A proline set within a helix, with lysines on either side, marks this site on a bacterial ferritin-like domain-containing protein. A neighbouring helical stretch adds leucines, glutamates and more lysines.

The target sequence is: MAKMKNLEDFLMDELKDIYSSEKQITKALPKMAKAATSPELKETFLNHLKETENQITRLEKISKLAGGRSLSGKKCVATEGLLEEGKELMEEDATPEVMDVALICAAQKVEHYEIATYGCAATYARLLGYTEVEELLNETLEEEKNADITLSTIADELNPEAMNGESDSDDSSISGKKSSSKRTASKGSSKGKKSSAKSRK

The starting design, a 72-residue minibinder, is: DESEEEYEERIKALAEKLAKEYGLDPELIRLFKIIGVANDDIDEEKGKFSEDSLELMRLLLKSMGKDPSIIR

Folding the sequences together gives this model.
Amino acid sequence: MAKMKNLEDFLMDELKDIYSSEKQITKALPKMAKAATSPELKETFLNHLKETENQITRLEKISKLAGGRSLSGKKCVATEGLLEEGKELMEEDATPEVMDVALICAAQKVEHYEIATYGCAATYARLLGYTEVEELLNETLEEEKNADITLSTIADELNPEAMNGESDSDDSSISGKKSSSKRTASKGSSKGKKSSAKSRK
Amino acid sequence: DESEEEYEERIKALAEKLAKEYGLDPELIRLFKIIGVANDDIDEEKGKFSEDSLELMRLLLKSMGKDPSIIR
Repeated sequence: MAKMKNLEDFLMDELKDIYSSEKQITKALPKMAKAATSPELKETFLNHLKETENQITRLEKISKLAGGRSLSGKKCVATEGLLEEGKELMEEDATPEVMDVALICAAQKVEHYEIATYGCAATYARLLGYTEVEELLNETLEEEKNADITLSTIADELNPEAMNGESDSDDSSISGKKSSSKRTASKGSSKGKKSSAKSRK
Repeated sequence: DESEEEYEERIKALAEKLAKEYGLDPELIRLFKIIGVANDDIDEEKGKFSEDSLELMRLLLKSMGKDPSIIR
């Protein structure tokens, strides 16, 4: 491993990591949209796919402004782990309401990782005098903050719907029929992956 | 288990098919390819996306203020 001797070397290494992160996210977002039940949640994932593709293009512009170094050749392990956790959740047998909760949670973990990483990179670019690079990184940072806010807004509506899932034989709670079936007949969930993972940290 | 190169080749092939059949904006064609590839939803026999993928594509168009009925 080459020695990182200064802040510029670290910024360039982080840009490779971020580029890998964005590429991994583009592959995950359509799967999350398919697994989601709420149309608003599906649309949110699809809109973020469009944003993420633009962010990849923006990183390529950043690379040219910062000396044209390649962005490839590194894998973001943090994003890989976060997305693997999301994949494992999508393979679980869950009600549509619980699946939407899990997808929002997985997505917000990714957004907060990106908020942290873009925030750091923008700070480094500012200190290095890469003014245009800083502006582009901040543009993405704001998009990720807004995506997180949108997910929180949707969560406020959807998470309570998972509090009383399908009736089981326990609990004295008597499920009134049809108490609120806004559940549309949709199927975003994929099943049929082989191993169901149950691990957690 | 698809390599990055194999992924990009599959994306390119889908783009050519979409451009031929739907005449869409190149950015939209790339997004639609990503949706179809990620969901393993392409019916190779007919060159068609599954209904699940088509629904996602319609939702994407609607969210962008475009006419979703161009996807059938």

The binder's second and third helices lie across target Pro30, Leu46 and Leu49, and salt bridges join binder Arg30 to target Glu53 and binder Asp41 to target Lys34. All structures and outcomes here are computed, not measured in a laboratory. Each step mutates the binder and compares it with the reference, the best design so far.

What happens with Asn39Ser and Leu56Ala, when Asn39 in helix 2 rests against target Lys34 and Leu56 in helix 3 covers target Ala33, Lys34 and Leu46?

The pair is predicted to destabilize the complex greatly, and the starting design remains the reference. No reliable bound arrangement emerges. Both side chains shrink, probably leaving gaps around target Lys34, though their effects cannot be separated.

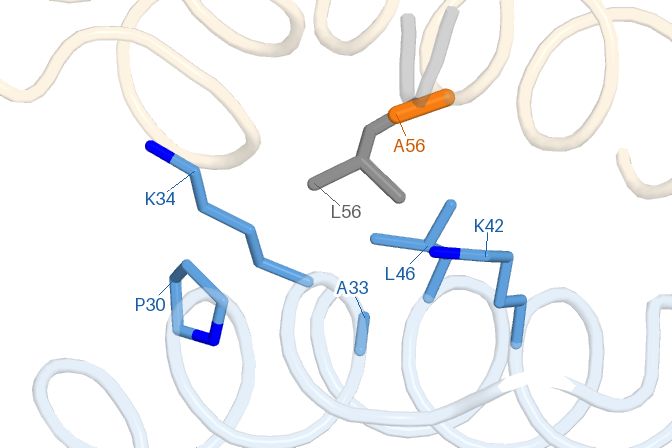
Leu56Ala is shown with target Pro30, Ala33, Lys34, Lys42 and Leu46, with the old side chain gray, the new one orange and target residues blue. Only one of the repeated predictions is pictured each time, with dashes for its possible hydrogen bonds; a bond that most other predictions lack is treated as absent in the text.

Leu31 in helix 2 lies against target Leu49, Lys50 and Glu53, while the binder's loop residue Gly47 has no lasting contact. How do Leu31Tyr and Gly47Glu fare?

They are predicted to stabilize the complex, and both are kept. Tyr31 meets the same residues, and Glu47 stays clear of the target. Binder Leu60 and Ser63 now reach target Lys50, while Tyr7 leaves target Lys27 and Ile35 leaves target Leu46. The ring may cover the lysine and glutamate carbon chains better, although the loop mutation could also contribute.

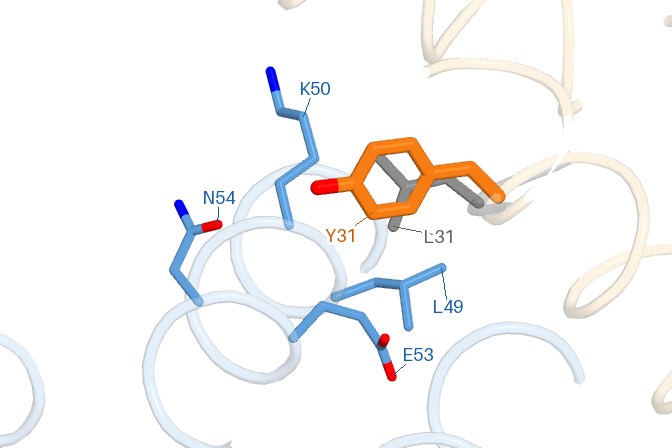
Leu31Tyr is shown with target Leu49, Lys50, Glu53 and Asn54.

In this reference, Leu59 in helix 3 touches only target Lys42. What does Leu59Ile do?

This single mutation is predicted to stabilize the complex and joins the reference. Ile59 keeps target Lys42 and adds Glu43 and Leu46. Since the side chains are isomers, shape is the likely reason: branching nearer the backbone seems to fit this surface better.

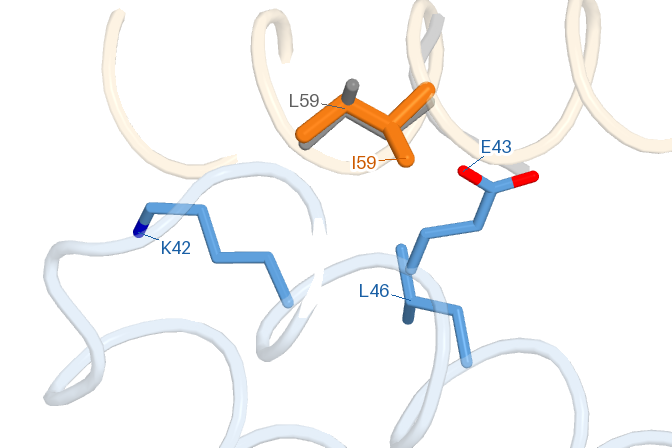
Leu59Ile is shown with target Lys42, Glu43 and Leu46.

What follows from Tyr31Lys, Ile34Asp and Ser63Tyr? Tyr31 and Ile34 in helix 2 share target Leu49 and Glu53, with Tyr31 also on Lys50. Ser63 in helix 3 touches target Glu43 and hydrogen-bonds to Asn47 and Lys50.

A large destabilization is predicted, so the reference stands. The binder cannot be placed with confidence. Plausibly, charges suit the surface over target Leu49 poorly, and tyrosine is too long to reproduce serine's hydrogen bonds.

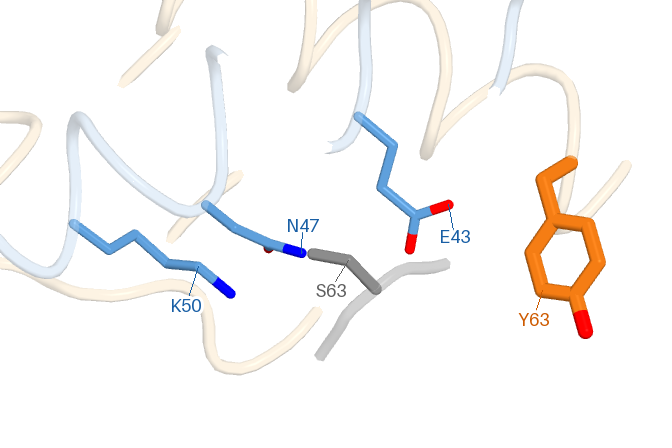
Ser63Tyr, with the variant laid onto the reference pose, is shown beside target Glu43, Asn47 and Lys50.

In helix 2, Arg30 pairs with target Glu53 and Ile35 touches target Pro30, while Ser63 sits among target Glu43, Asn47 and Lys50. What comes of Arg30Lys, Ile35Phe and Ser63Asp?

Together they are predicted to destabilize the complex strongly and are dropped. Phe35 spreads over target Pro30, Leu46 and Leu49, and binder Glu8 pairs with target Lys27. However, Lys30 only grazes target Glu53, Asp63 puts a negative charge near target Glu43, and binder Ile59 and Leu60 lose contacts. The broken salt bridge and new repulsion probably outweigh the gains.

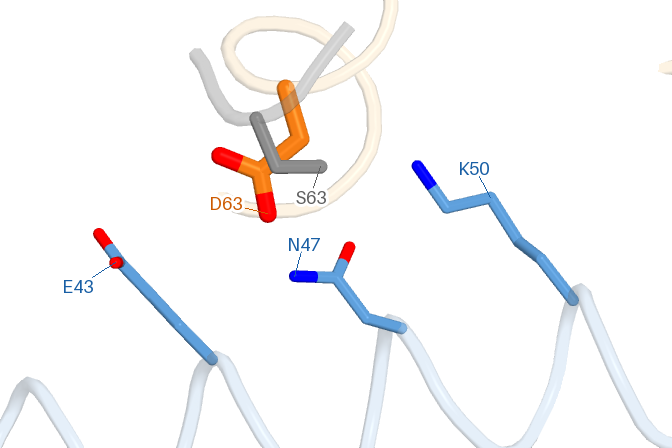
Ser63Asp is shown with target Glu43, Asn47 and Lys50.

How does the complex respond to Asp41Trp, Glu55Tyr and Met64Tyr? Loop residue Asp41 pairs with target Lys34. In helix 3, Glu55 has no regular partner and Met64 leans on target Lys50.

The set is predicted to destabilize it severely and is not kept. Trp41 meets target Pro30 and Lys34, Tyr55 meets target Lys42, and Tyr64 stays on target Lys50. But the binder shifts, and the salt bridges to target Lys34 and Glu53 disappear, along with some helix 2 packing. The rings apparently gain local contact at the expense of overall fit.

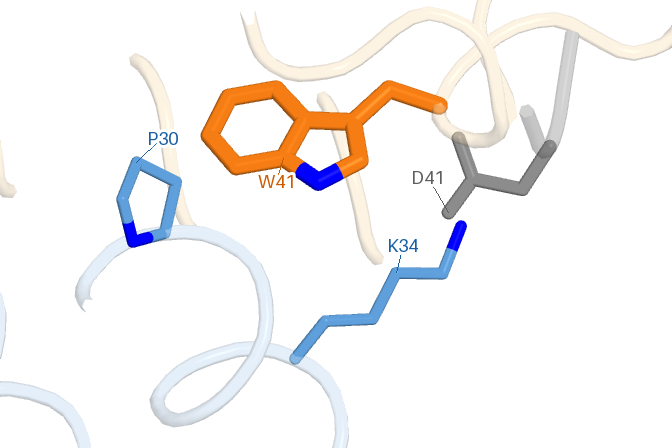
Asp41Trp, with the old binder laid onto the new pose, is shown beside target Pro30 and Lys34.

Asp52 in helix 3 lies against target Lys34, and nearby Glu55 makes no persistent contact. What is the effect of Asp52Glu and Glu55Ala?

The prediction is a sharply destabilized complex, and the reference holds. With no trustworthy bound structure, contacts cannot explain why such modest mutations cost so much.

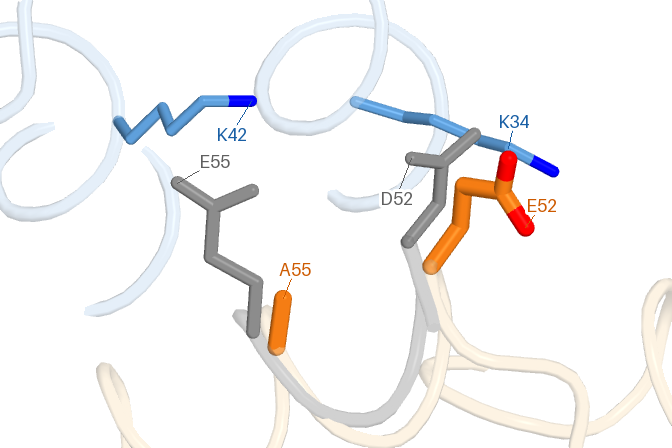
Asp52Glu and Glu55Ala are shown with target Lys34 and Lys42.

What about Ile34Val with Asp52Leu, given that Ile34 spans target Leu49 and Glu53 and Asp52 touches target Lys34?

These are predicted to destabilize the complex greatly and are discarded. Val34 reaches only target Leu49, which binder Tyr31 now loses, although Ile35 regains target Leu46. Leu52 still touches target Lys34 but offers it no opposite charge. Thinner packing, the missing charge or both could be responsible.

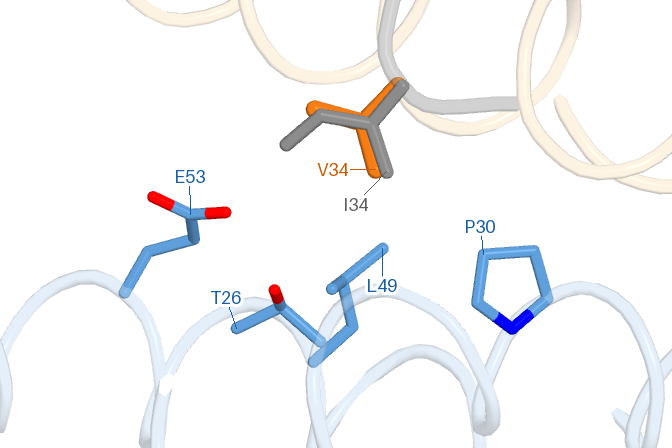
Ile34Val, with the old binder laid onto the new pose, is shown beside target Thr26, Pro30, Leu49 and Glu53.

Arg30 and Asp41 form salt bridges with target Glu53 and Lys34, and Ser63 hydrogen-bonds to target Asn47 and Lys50. Where do Arg30Asn, Asp41Tyr and Ser63Tyr lead?

They are predicted to destabilize the complex heavily, leaving the reference unchanged. No convincing placement is found. Neither asparagine nor tyrosine supplies the charge a salt bridge needs, so the binder probably loses several polar anchors at once.

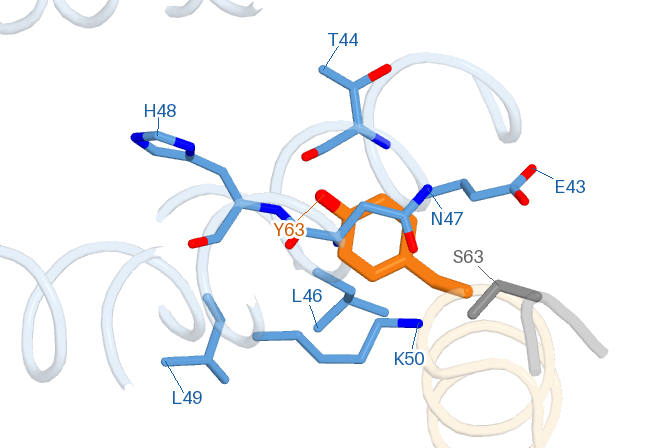
Ser63Tyr, with the variant laid onto the reference pose, is shown beside target Glu43, Thr44, Leu46, Asn47, His48, Leu49 and Lys50.

What do Arg30Tyr and Asn39Glu do? Arg30 pairs with target Glu53, while Asn39 touches target Pro30 and Lys34 and hydrogen-bonds to the backbone of target Lys31.

A strong destabilization is predicted, and neither is kept. Tyr30 contacts and hydrogen-bonds to target Glu53, but without charge pairing, and Glu39 merely brushes target Lys31. An acid looks suited to these lysines, yet it lacks asparagine's hydrogen-bond donor, which may matter more here.

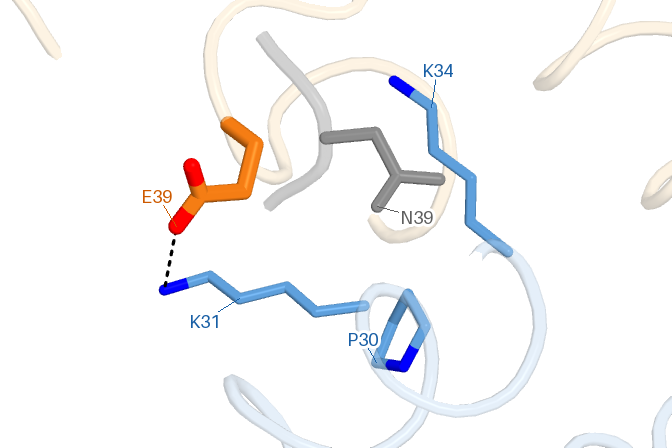
Asn39Glu is shown with target Pro30, Lys31 and Lys34.

Ile35 rests on target Pro30, and Glu55 has no fixed partner. How do Ile35Tyr and Glu55Leu compare with the reference?

They are predicted to destabilize the complex by a wide margin and are set aside. The binding geometry is uncertain. Tyrosine may force a bulky ring and a hydroxyl into the nonpolar centre, but the acid lost at binder position 55 could matter too.

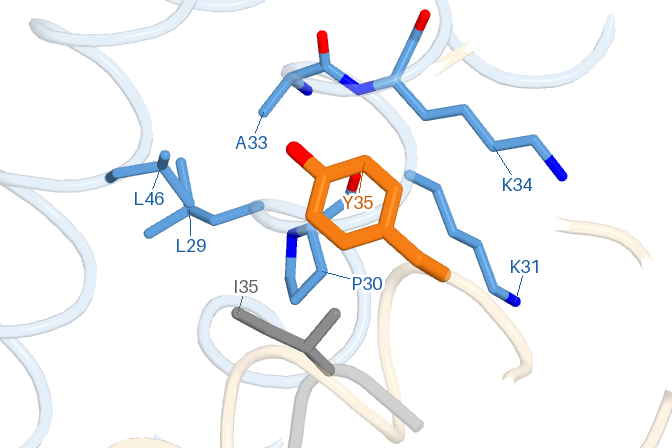
Ile35Tyr, with the variant laid onto the reference pose, is shown beside target Leu29, Pro30, Lys31, Ala33, Lys34 and Leu46.

What results from Ala38Arg and Ile59Glu, where Ala38 in helix 2 sits on target Pro30 and Ile59 meets target Lys42, Glu43 and Leu46?

The complex is predicted to be far less stable, so the reference stays. No dependable pose emerges. Arginine may be crowded against the proline and repelled by the surrounding lysines, while glutamate would bring a like charge toward target Glu43.

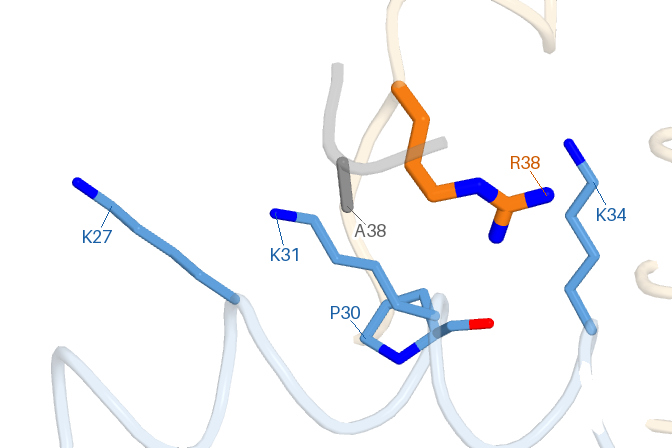
Ala38Arg, with the variant laid onto the reference pose, is shown beside target Lys27, Pro30, Lys31 and Lys34.

Tyr31 covers target Leu49, Lys50 and Glu53, and Met64 touches the same lysine. What happens with Tyr31Asp and Met64Tyr?

This step is predicted to destabilize the complex severely and is rejected. The binder has no well-defined position. Aspartate would remove the ring's packing and place an acid near target Glu53, a plausible cause, though Tyr64 may share the blame.

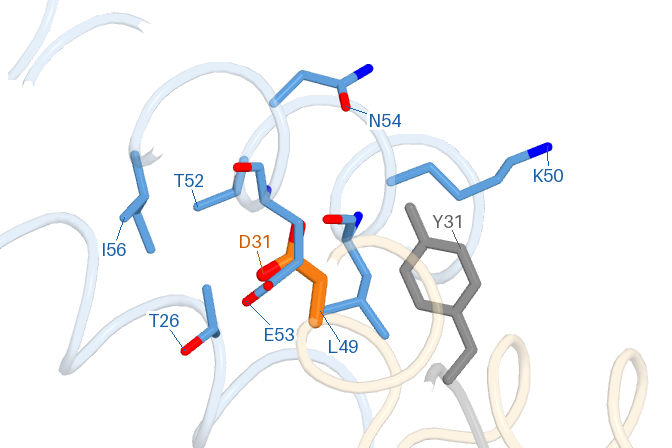
Tyr31Asp, with the variant laid onto the reference pose, is shown beside target residues including Leu49, Lys50, Glu53 and Asn54.

How do Pro26Glu, Ala38Asp and Leu56Phe fare? Pro26 in helix 2 has no sustained target contact, Ala38 touches target Pro30, and Leu56 fits among target Ala33, Lys34 and Leu46.

They are predicted to destabilize the complex greatly, and none is retained. Without a credible bound model the cause stays open. Aspartate may be costly to bury against the target's proline, phenylalanine may overfill leucine's space, and losing the binder's proline could alter its helix.

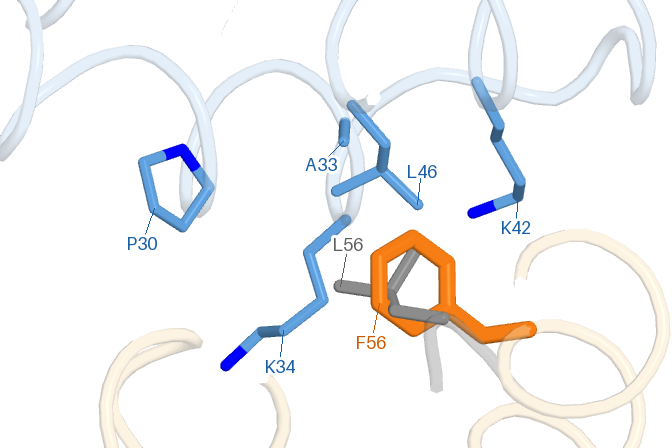
Leu56Phe is shown with target Pro30, Ala33, Lys34, Lys42 and Leu46.

Tyr22 in helix 1, Leu28 in helix 2 and Ile42 in a loop all lack regular contact with the target. What follows from Tyr22Arg, Leu28Val and Ile42Tyr?

The trio is predicted to stabilize the complex and enters the reference. The new side chains also stay off the target, while binder Leu60 loses target Leu46 and Ser63 loses its hydrogen bond to target Asn47. The contacts do not explain the gain, which might arise within the binder's own fold.

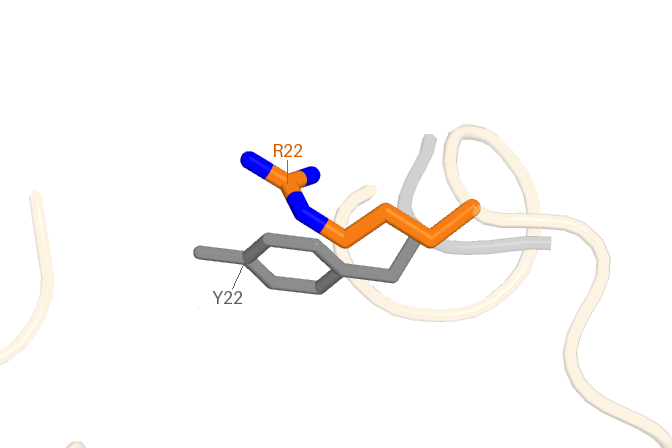
Tyr22Arg is shown with the old binder laid onto the new pose and no target residue near enough to draw.

In helix 3, Glu55 now just grazes target Lys42, and Leu60 lies on target Lys50. What do Glu55Ile and Leu60Met bring?

They are predicted to leave stability about the same, so the reference is retained. Met60 reaches target Leu46 as well as Lys50, Ile55 makes no lasting contact, and binder Asn39 loses target Pro30. Small gains and losses may cancel.

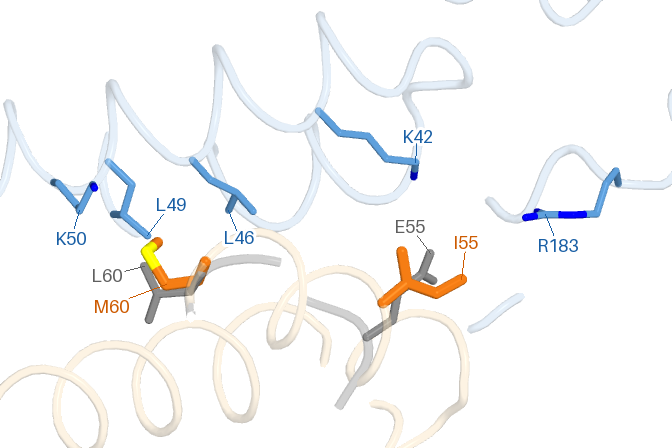
Leu60Met and Glu55Ile are shown with target Lys42, Leu46, Leu49, Lys50 and Arg183.

What is the effect of Tyr31Phe and Glu55Thr, with Tyr31 on target Leu49, Lys50 and Glu53 and Glu55 at the fringe of target Lys42?

Predicted stability is essentially unchanged, and neither is adopted. Phe31 keeps the same partners despite a shift in pose, Thr55 stays off the target, and binder Leu56 gains target Lys42. This suggests that the ring at binder position 31 matters more than its hydroxyl.

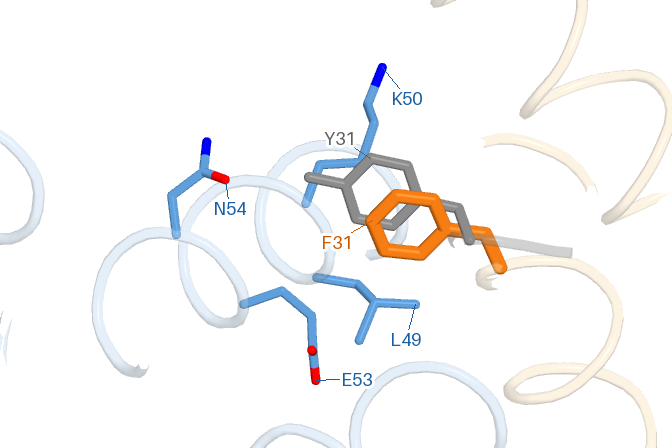
Tyr31Phe is shown with target Leu49, Lys50, Glu53 and Asn54.

Neither Ser53 nor Met57 in helix 3 consistently touches the target. What comes of Ser53Thr and Met57Phe?

They are predicted to stabilize the complex, and both are kept. Neither new side chain engages the target, but binder Ile35 now reaches target Leu46 and Leu49 as well as Pro30. The larger residues may adjust how the binder's helices sit together, seating Ile35 more fully.

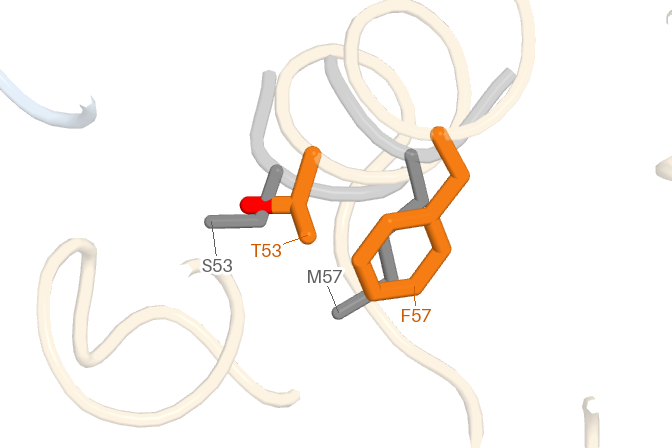
Ser53Thr and Met57Phe are shown with no target residue near enough to draw.

This is the best design overall, predicted to form a far more stable complex than the starting one. It carries Tyr22Arg, Leu28Val, Leu31Tyr, Ile42Tyr, Gly47Glu, Ser53Thr, Met57Phe and Leu59Ile. Its confidently modelled interface also includes the target's tail, where binder Asp1 pairs with target Lys201 and binder Tyr7 and Asp40 meet target Arg200, though no step tests these contacts directly.

Its sequence is: DESEEEYEERIKALAEKLAKERGLDPEVIRYFKIIGVANDDYDEEKEKFSEDTLELFRILLKSMGKDPSIIR

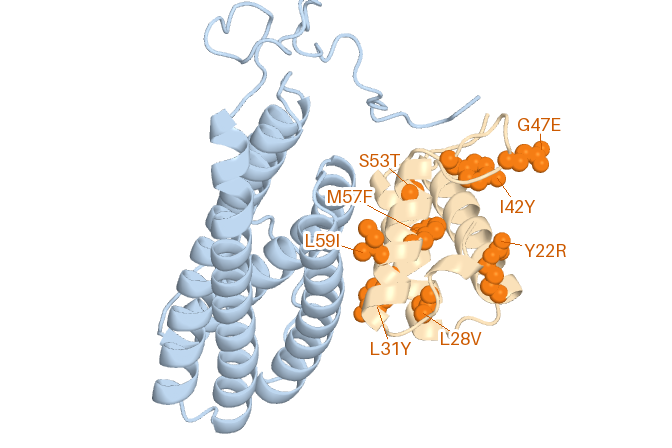
The whole final complex is shown with the target pale blue, the binder pale orange and side chains that differ from the start as orange spheres.

The predictions favor a closely fitted nonpolar centre over target Pro30, Leu46 and Leu49. On the binder, this means an aromatic ring at 31, isoleucines at 34, 35 and 59, a small alanine at 38 and leucine at 56, with Leu60 and Met64 along target Lys50. Only the preference at 59 rests on an isolated mutation, and the others are inferred from combinations.

Around that centre, they favor matched polar partners: binder Arg30 for target Glu53, binder Asp41 and Asp52 beside target Lys34, binder Asn39 for the backbone of target Lys31, and a small Ser63 to hydrogen-bond with target Lys50. Combinations that put charge in the centre, remove the salt bridges, bring an acid toward target Glu43, or add rings at binder positions 35, 41, 56, 63 or 64 all fare much worse. Binder position 55 can tolerate change, and positions away from the interface are worth exploring, since mutations there also improve predicted stability.